User: What surface does this antibody Fv cover on its target, the OCT domain of the GTPase Obg from Lactococcus lactis subsp. lactis?

Target: GFEEEEKPFKVSRDDDGGWRLSGDKIERLFIMTNFDHDESVMKFARQMRAMGVDETLRSMGAKDGDYVRIQKFEFEFVD

Starting Fv: VH: QVQLVQSGAEVKKPGSSVKVSCKASGGSFDDFLIHWVRQAPGQGLEWIGRIFPSYGNTNYNQKFKGRATITADKSTSTAYMELSSLRSEDTAVYYCARGSPRSLVSLGYWGQGTLVTVSS VL: QIQLTQSPSSLSASVGDRVTITCSASSSVYDMYWYQQKPGKAPKAWIYYTDNLESGVPSRFSGSGSGTDYTLTISSLQPEDFATYYCQQNYKGPRTFGGGTKVEIK

In silico complex, binder last:
């Protein structure tokens, strides 16, 4: 199909069924996040929510407890 | 620095219930998963379940579904795990744990443990 | 759920020895996590994402593996390394741990 606007991220599935987030914008945000501190991780989570990550995963069938990944980072989808 | 402080040891009779508390300080409580893991004497680690305090939703090891209830009180930054219909094989040290910011899957912060002894 | 089988269940070795602990999963997993536990203490996160050392973990420790087979290696065993080591994996729903490998210093 024809799309006029790119999303700030793409969603795919890893071989084990985990959800993978990729794309230049979300990966740059990930790389710039300081994961040494709770507050930085919380900020990153809010930024992902603002991009529509939760809504997209939910619409694609993600369920509570599914694993979500970006580069090496892994967390549980909470619904 | 993140600390998880648990309630004290308990001795219980078979068929009763126990509720262990886990108070978090020095870090965020609401937006990190709080896990419960137990360890029977001389045995390995067994995951019970976890809660996301912000939403209150839980996920349990099927082995404990129906007997374990995990809750959280955001106003006191305290998580609870209640185990009902206790049996002697439930004798264990019960731990709460939280993910580290570097890897939320890795359980980076642990409480000191609560020994629950189930005996007649 | 995925079962993790650690081998050996225990070992005894001398200071300076190279020690290798294996963790075999009943089906493929994405990554492996390792914990160190000393008697009477809570476990400590030790290795995450298969090969990344947690803060404060000595460089003599390393992790490797993929698919179903993972290892934790201590290149030169030290007295403070006696502990039980557990592998852990995540799959949809329940986390599971290996049965543990107890490392004793001769």
């Amino acid at each position: 199909g024809f799309e006029e606007e790119e999303k700030p991220f793409k969603v795919s599935r890893d071989d084990d069924g985990g959800w993978r987030l990729s794309g230049d914008k979300i990966e740059r945000l990930f790389i710039m996040t300081n994961f040494d501190h709770d507050e930085s991780v919380m900020k990153f989570a809010r930024q992902m929510r603002a991009m529509g990550v939760d809504e997209t995963l939910r619409s694609m069938g993600a369920k509570d407890g599914d694993y979500v990944r970006i580069q090496k980072f892994e967390f549980e989808f909470v619904d | 620095q993140v600390q998880l402080v648990q309630s004290g040891a308990e001795v219980k009779k078979p068929g009763s219930s126990v509720k262990v508390s886990c108070k978090a300080s020095g870090g965020s409580f609401d937006d990190f998963l709080i896990h419960w893991v137990r360890q029977a004497p001389g045995q390995g680690l067994e995951w019970i379940g976890r809660i996301f305090p912000s939403y209150g939703n839980t996920n349990y090891n099927q082995k404990f579904k129906g007997r374990a209830t995990i809750t959280a009180d955001k106003s006191t930054s305290t998580a609870y795990m209640e185990l009902s219909s206790l049996r002697s094989e439930d004798t264990a040290v019960y731990y709460c744990a939280r993910g580290s910011p570097r890897s939320l899957v890795s359980l980076g912060y642990w409480g000191q443990g609560t020994l629950v002894t189930v005996s007649s | 759920q995925i079962q993790l089988t650690q081998s050996p269940s225990s070992l005894s070795a001398s200071v300076g020895d190279r020690v290798t602990i294996t963790c075999s999963a009943s089906s493929s997993v994405y990554d492996m996590y390792w914990y160190q536990q000393k008697p009477g203490k809570a476990p400590k996160a030790w290795i995450y994402y298969t090969d990344n050392l947690e803060s404060g973990v000595p460089s003599r420790f390393s992790g490797s593996g993929s698919g179903t087979d993972y290892t934790l290696t201590i290149s030169s065993l030290q007295p403070e390394d006696f502990a039980t080591y557990y592998c852990q994996q995540n799959y949809k729903g329940p986390r599971t741990f290996g049965g543990g490998t107890k490392v004793e210093i001769k």

Model: It covers a largely acidic face. VH reaches the target's Phe35 to Met42 stretch and Asp64, VL meets Arg20 and Arg69, and they share Tyr67 and the segment from Lys72 onward. Numbering is sequential along each chain. Every structure and binding outcome here is computed rather than measured.

User: What happens with VH Asn57 to Ser and VL Asn52 to Asp?

Model: VH Asn57 hydrogen-bonds to target Asp64 and the Asp79 backbone, while VL Asn52 grazes Lys72. The modelled interface improves greatly, making this mutant the parent. Ser57 makes little contact, but Asp52 forms a salt bridge with Lys72. That pairing may explain the gain, though neither mutation is isolated.

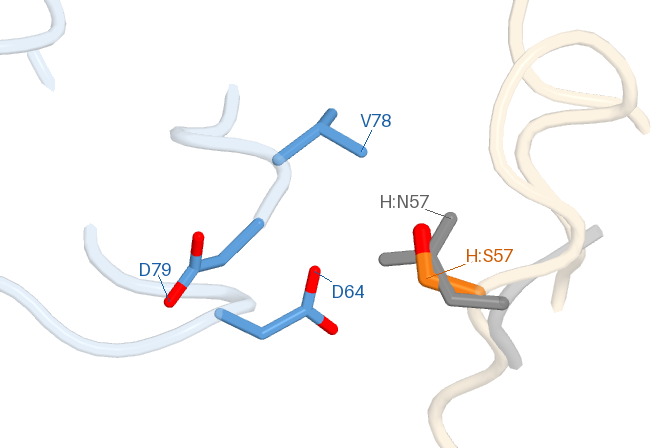
VH Asn57 (gray) to Ser (orange), with target Asp64, Val78 and Asp79 in blue. These views use one predicted model apiece and draw its polar contacts as dashes; a bond that most other predictions lack is treated as absent in the text.

User: And VH Leu33 to His with VL Tyr30 to Trp?

Model: Leu33 rests against target Glu76; Tyr30 hydrogen-bonds to Arg20 and touches Arg69. The predicted effect is strongly negative, so the parent stays. His33 hardly reaches Glu76, and Trp30 contacts Asp14 and both arginines without the hydrogen bond. Either loss could matter.

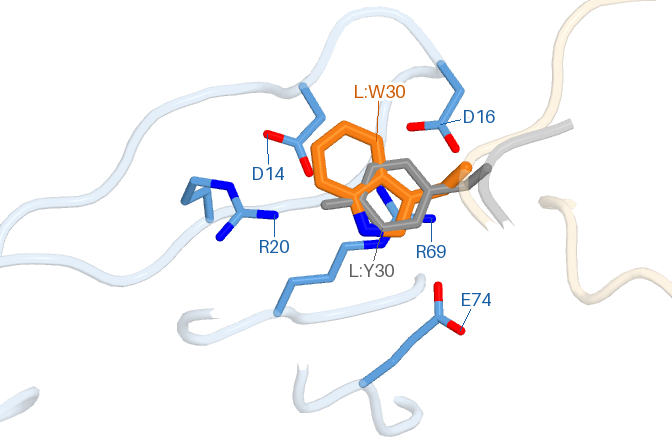
VL Tyr30 to Trp, near target Asp14, Arg20 and Arg69.

User: What about VH Asp31 to Ile and VH Val105 to Lys?

Model: Asp31 touches target Met42, and Val105 lies against Tyr67 and Glu74. The modelled interaction gets much weaker. Ile31 still meets Met42, and Lys105 pairs with Glu74, but neighbouring VH residues lose packing on Asp36, Val41 and Met42, perhaps outweighing the new salt bridge.

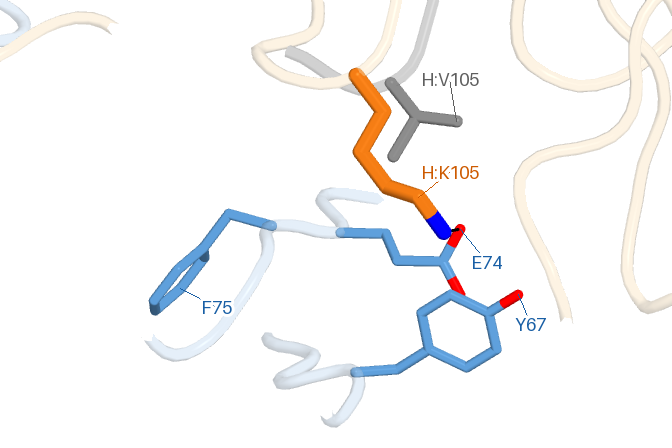
VH Val105 to Lys, beside target Tyr67, Glu74 and Phe75.

User: VH Tyr55 to Ile with VL Asn90 to Phe?

Model: Tyr55 contacts target Val78 and Asp79, while Asn90 touches Tyr67 and bonds to it through the backbone. The modelled interface improves slightly, and both mutations carry forward. Ile55 only brushes Val78, whereas Phe90 lies against Tyr67 and Glu74, where its broad ring may compensate.

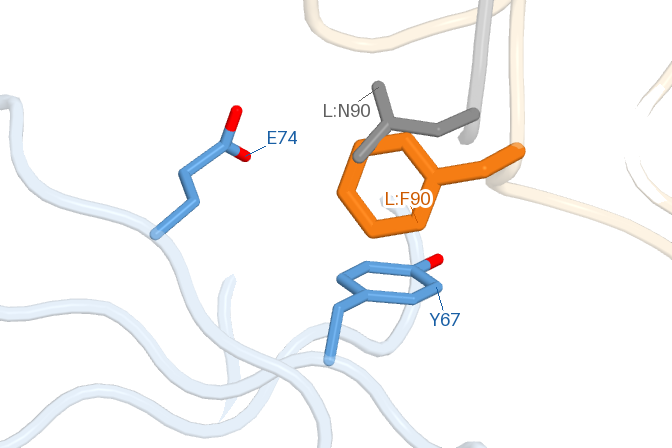
VL Asn90 to Phe, with target Tyr67 and Glu74.

User: How do VL Tyr33 to Lys and VL Tyr49 to Asp fare?

Model: Tyr33 hydrogen-bonds to target Glu74; Tyr49 covers Lys72 through Glu74 and bonds to the Glu74 backbone. The predicted effect is strongly negative. The mutant cannot be placed reliably, so its contacts are unknown. Possibly charges cannot replace the rings' packing.

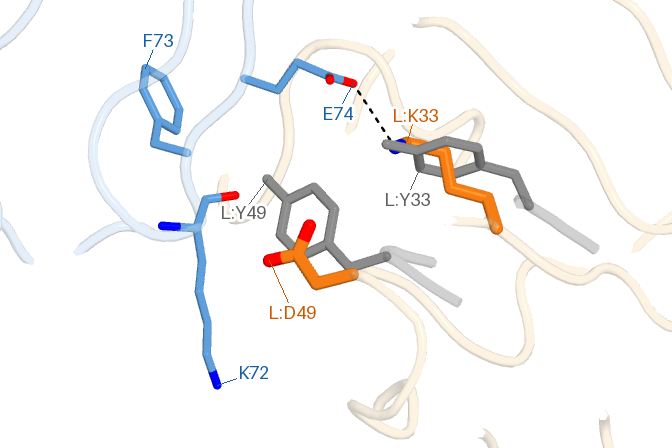
VL Tyr33 to Lys and Tyr49 to Asp, with target Lys72, Phe73 and Glu74.

User: And VL Tyr91 to Lys plus VL Arg95 to His?

Model: Tyr91 touches target Tyr67 and hydrogen-bonds to Glu74, and Arg95 pairs with Glu76. The modelled interface deteriorates sharply. Lys91 trades Glu74 for a salt bridge with Asp16, and the shorter His95 scarcely meets Glu76. Loosening both holds on this strand probably costs more than Asp16 offers.

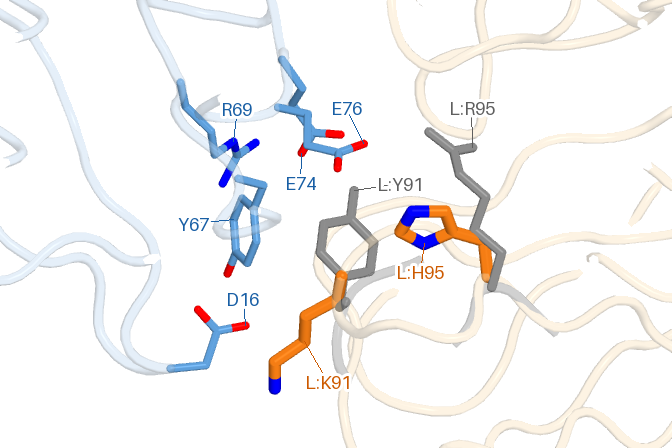
VL Tyr91 to Lys and Arg95 to His, among target Asp16, Tyr67, Glu74 and Glu76.

User: What of VH Arg102 to Phe with VL Phe90 to Asn?

Model: Arg102 bonds backbone to backbone with target Phe35 and pairs with Asp36; Phe90 contacts Tyr67 and Glu74. The modelled interaction becomes far weaker. No dependable arrangement emerges, so blaming the lost charge or ring is only an inference.

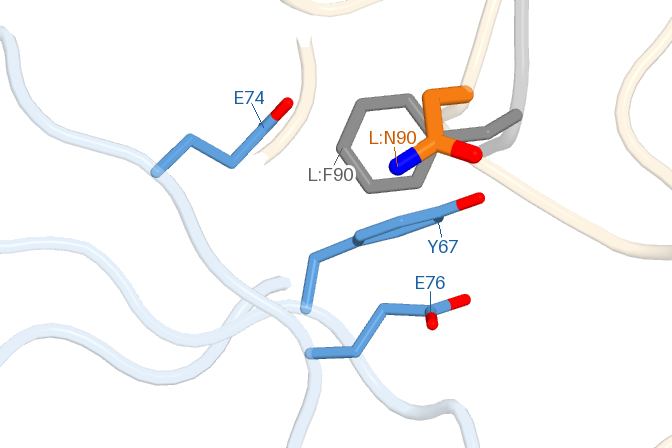
VL Phe90 to Asn, with target Tyr67, Glu74 and Glu76.

User: VH Ser57 to Asn and VH Arg102 to Lys?

Model: In this parent, Ser57 bonds to the target's Asp79 backbone, and Arg102 holds Phe35 and Asp36. The predicted effect is negative. Both replacements preserve those links, and Asn57 adds a hydrogen bond to Asp64, so these contacts do not explain the decline.

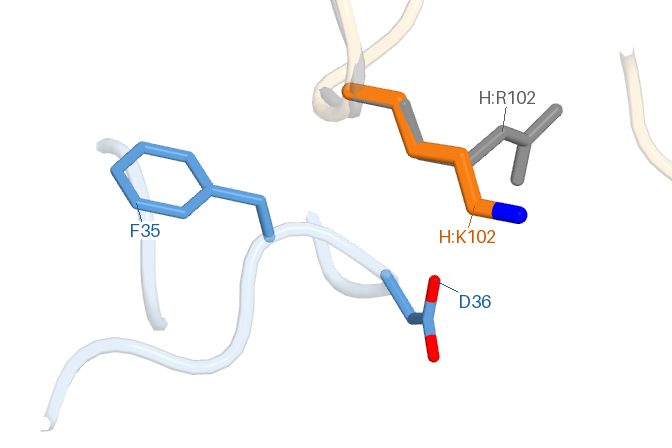
VH Arg102 to Lys, beside target Phe35 and Asp36.

User: How about VH His35 to Lys with VH Arg102 to Phe?

Model: His35 skims target Glu76, while Arg102 engages Phe35 and Asp36. The modelled interface deteriorates. Lys35 remains marginal. Phe102 keeps the backbone bond and leans on target Phe35, but cannot form the Asp36 salt bridge, a plausible cost.

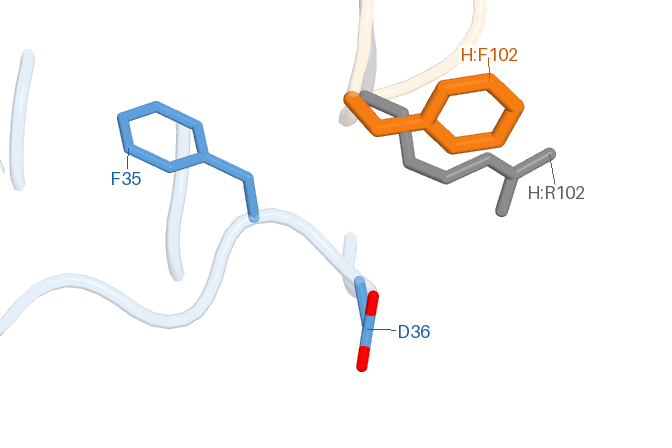
VH Arg102 to Phe, beside target Phe35 and Asp36.

User: And VH Val105 to Tyr with VL Tyr49 to Leu?

Model: Val105 sits against target Glu74 and Phe75, and Tyr49 along Lys72 to Glu74. The modelled interaction gets much weaker. The Fv's placement is uncertain; crowding by Tyr105 or removal of the VL ring could be responsible.

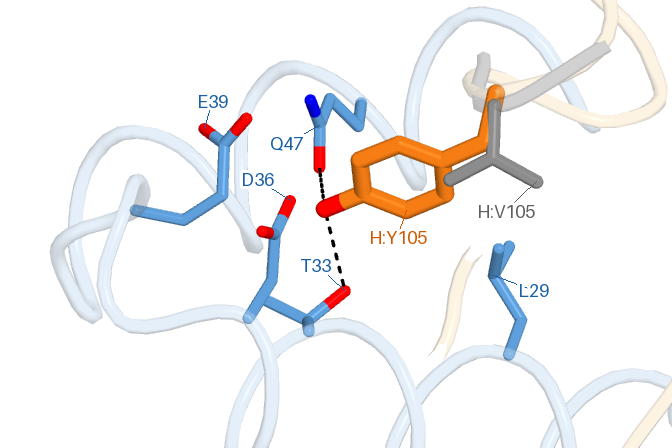
VH Val105 to Tyr, with the parent overlaid on the mutant's pose near target Leu29, Thr33, Asp36, Glu39 and Gln47.

User: What do VH Ser57 to Arg and VL Phe90 to Met do?

Model: Ser57 bonds to the target's Asp79 backbone, and Phe90 meets Tyr67 and Glu74. The predicted effect is roughly neutral, and the parent is retained. Arg57 keeps that bond and touches Asp64 and Val78, while Met90 contacts Tyr67 and adds a backbone bond to it. Both positions seem to allow some variety.

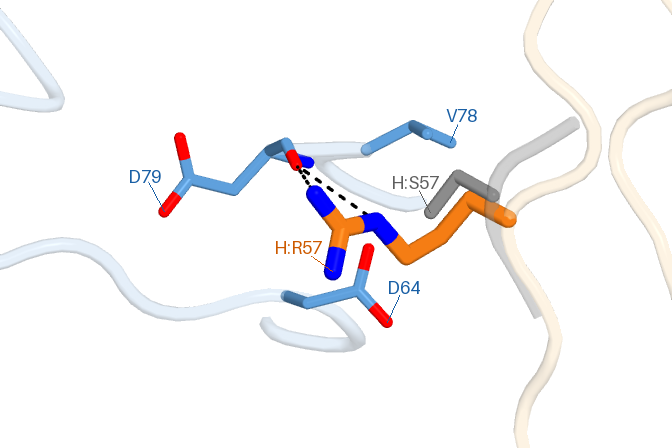
VH Ser57 to Arg, near target Asp64, Val78 and Asp79.

User: VL Tyr30 to Ile plus VL Asp51 to Tyr?

Model: Tyr30 touches target Asp16 and Arg69 and bonds to Arg20; Asp51 pairs with Lys72. The modelled interface deteriorates. Ile30 contacts Asp16, Tyr67 and Arg69 but has no hydroxyl for Arg20, and Tyr51 finds no consistent partner. The missing polar links are likely causes.

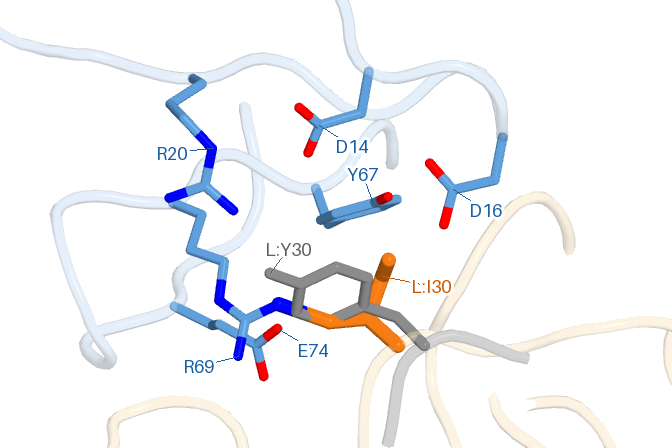
VL Tyr30 to Ile, among target Asp16, Arg20, Tyr67 and Arg69.

User: What about VH Arg102 to Lys with VL Asp31 to Asn?

Model: Arg102 holds target Phe35 and Asp36, and VL Asp31 sits near Glu74, another acid. The modelled interaction gets stronger, and this mutant becomes the parent. Lys102 preserves its links and Asn31 hydrogen-bonds to Glu74, although VL Arg95 loses its Glu76 salt bridge. Since Lys102 also appeared in a mutant predicted to be weaker, relief of charge repulsion is the likelier, though unproven, explanation.

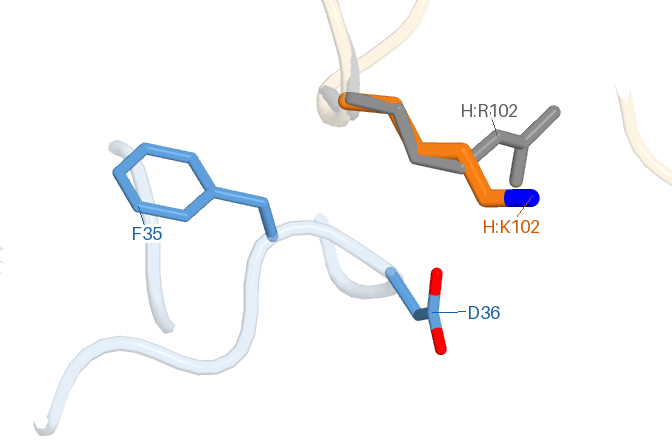
VH Arg102 to Lys, with target Phe35 and Asp36.

User: And VH Asp31 to Ala with VH Pro101 to Lys?

Model: Asp31 touches target Met42, and Pro101 nestles against Phe35, Asp36, His37 and Val41. Here the predicted effect is negative. Ala31 keeps its contact, and Lys101 bonds to Asp38 and the Asp36 backbone, but VH Lys102 loses its links to Phe35 and Asp36. Proline's rigidity may position that loop.

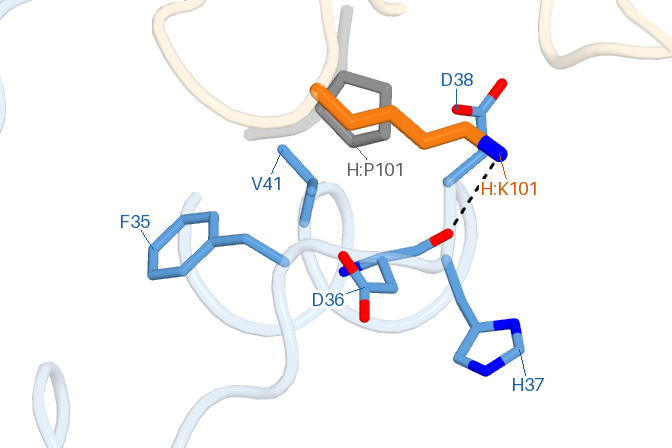
VH Pro101 to Lys, by target Phe35 through Asp38 and Val41.

User: How about VH Leu104 to Tyr and VL Tyr49 to His?

Model: Leu104 lies on target Phe73 and Phe75, and Tyr49 on Lys72 and Phe73. The modelled interaction weakens. Tyr104 retains Phe75, and His49 touches Lys72 and bonds to its backbone. Both leave Phe73, suggesting that covering this ring matters.

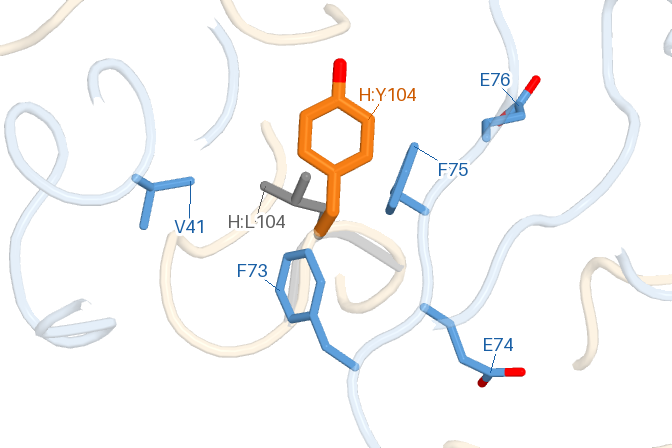
VH Leu104 to Tyr, near target Val41, Phe73 and Phe75.

User: Which design comes out best overall?

Model: The one carrying VH Tyr55 to Ile, Asn57 to Ser and Arg102 to Lys, with VL Asp31 to Asn, Asn52 to Asp and Asn90 to Phe. Its interface is confidently modelled and greatly improved over the start.

Final Fv: VH: QVQLVQSGAEVKKPGSSVKVSCKASGGSFDDFLIHWVRQAPGQGLEWIGRIFPSIGSTNYNQKFKGRATITADKSTSTAYMELSSLRSEDTAVYYCARGSPKSLVSLGYWGQGTLVTVSS VL: QIQLTQSPSSLSASVGDRVTITCSASSSVYNMYWYQQKPGKAPKAWIYYTDDLESGVPSRFSGSGSGTDYTLTISSLQPEDFATYYCQQFYKGPRTFGGGTKVEIK

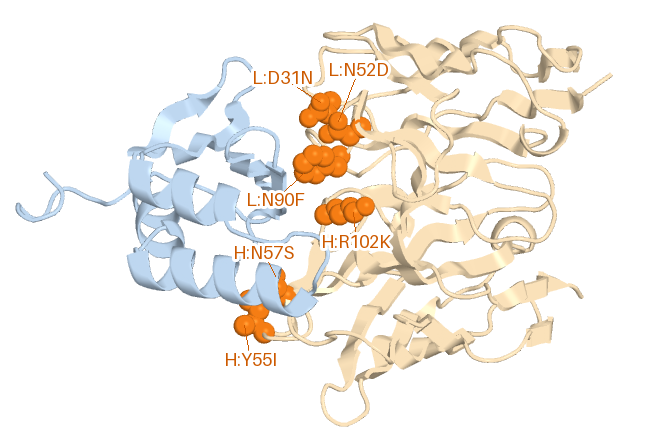
The final complex, with the target pale blue, the binder pale orange and side chains changed from the start as orange spheres.

User: What does this target want from a binder?

Model: The predictions favor locally matched charges: acids at VL 51 and 52 for target Lys72, and basic residues at VH 50 for Asp64 and Glu76, VH 98 for Asp38 and VH 102 for Asp36. Around target Glu74 they favor neutral hydrogen-bond donors, namely VL Asn31, Tyr33 and Tyr91.

For packing, they favor VH Pro101 and aliphatic VH Leu33, Leu104 and Val105, with VL Tyr30 at target Arg20, VL Tyr49 over Phe73, and Phe or Met at VL 90 against Tyr67.

Because the mutations came in pairs, these preferences are inferred. They argue against placing an acid beside Glu74, removing those VL tyrosines, or gaining a salt bridge at the expense of existing packing and hydrogen bonds.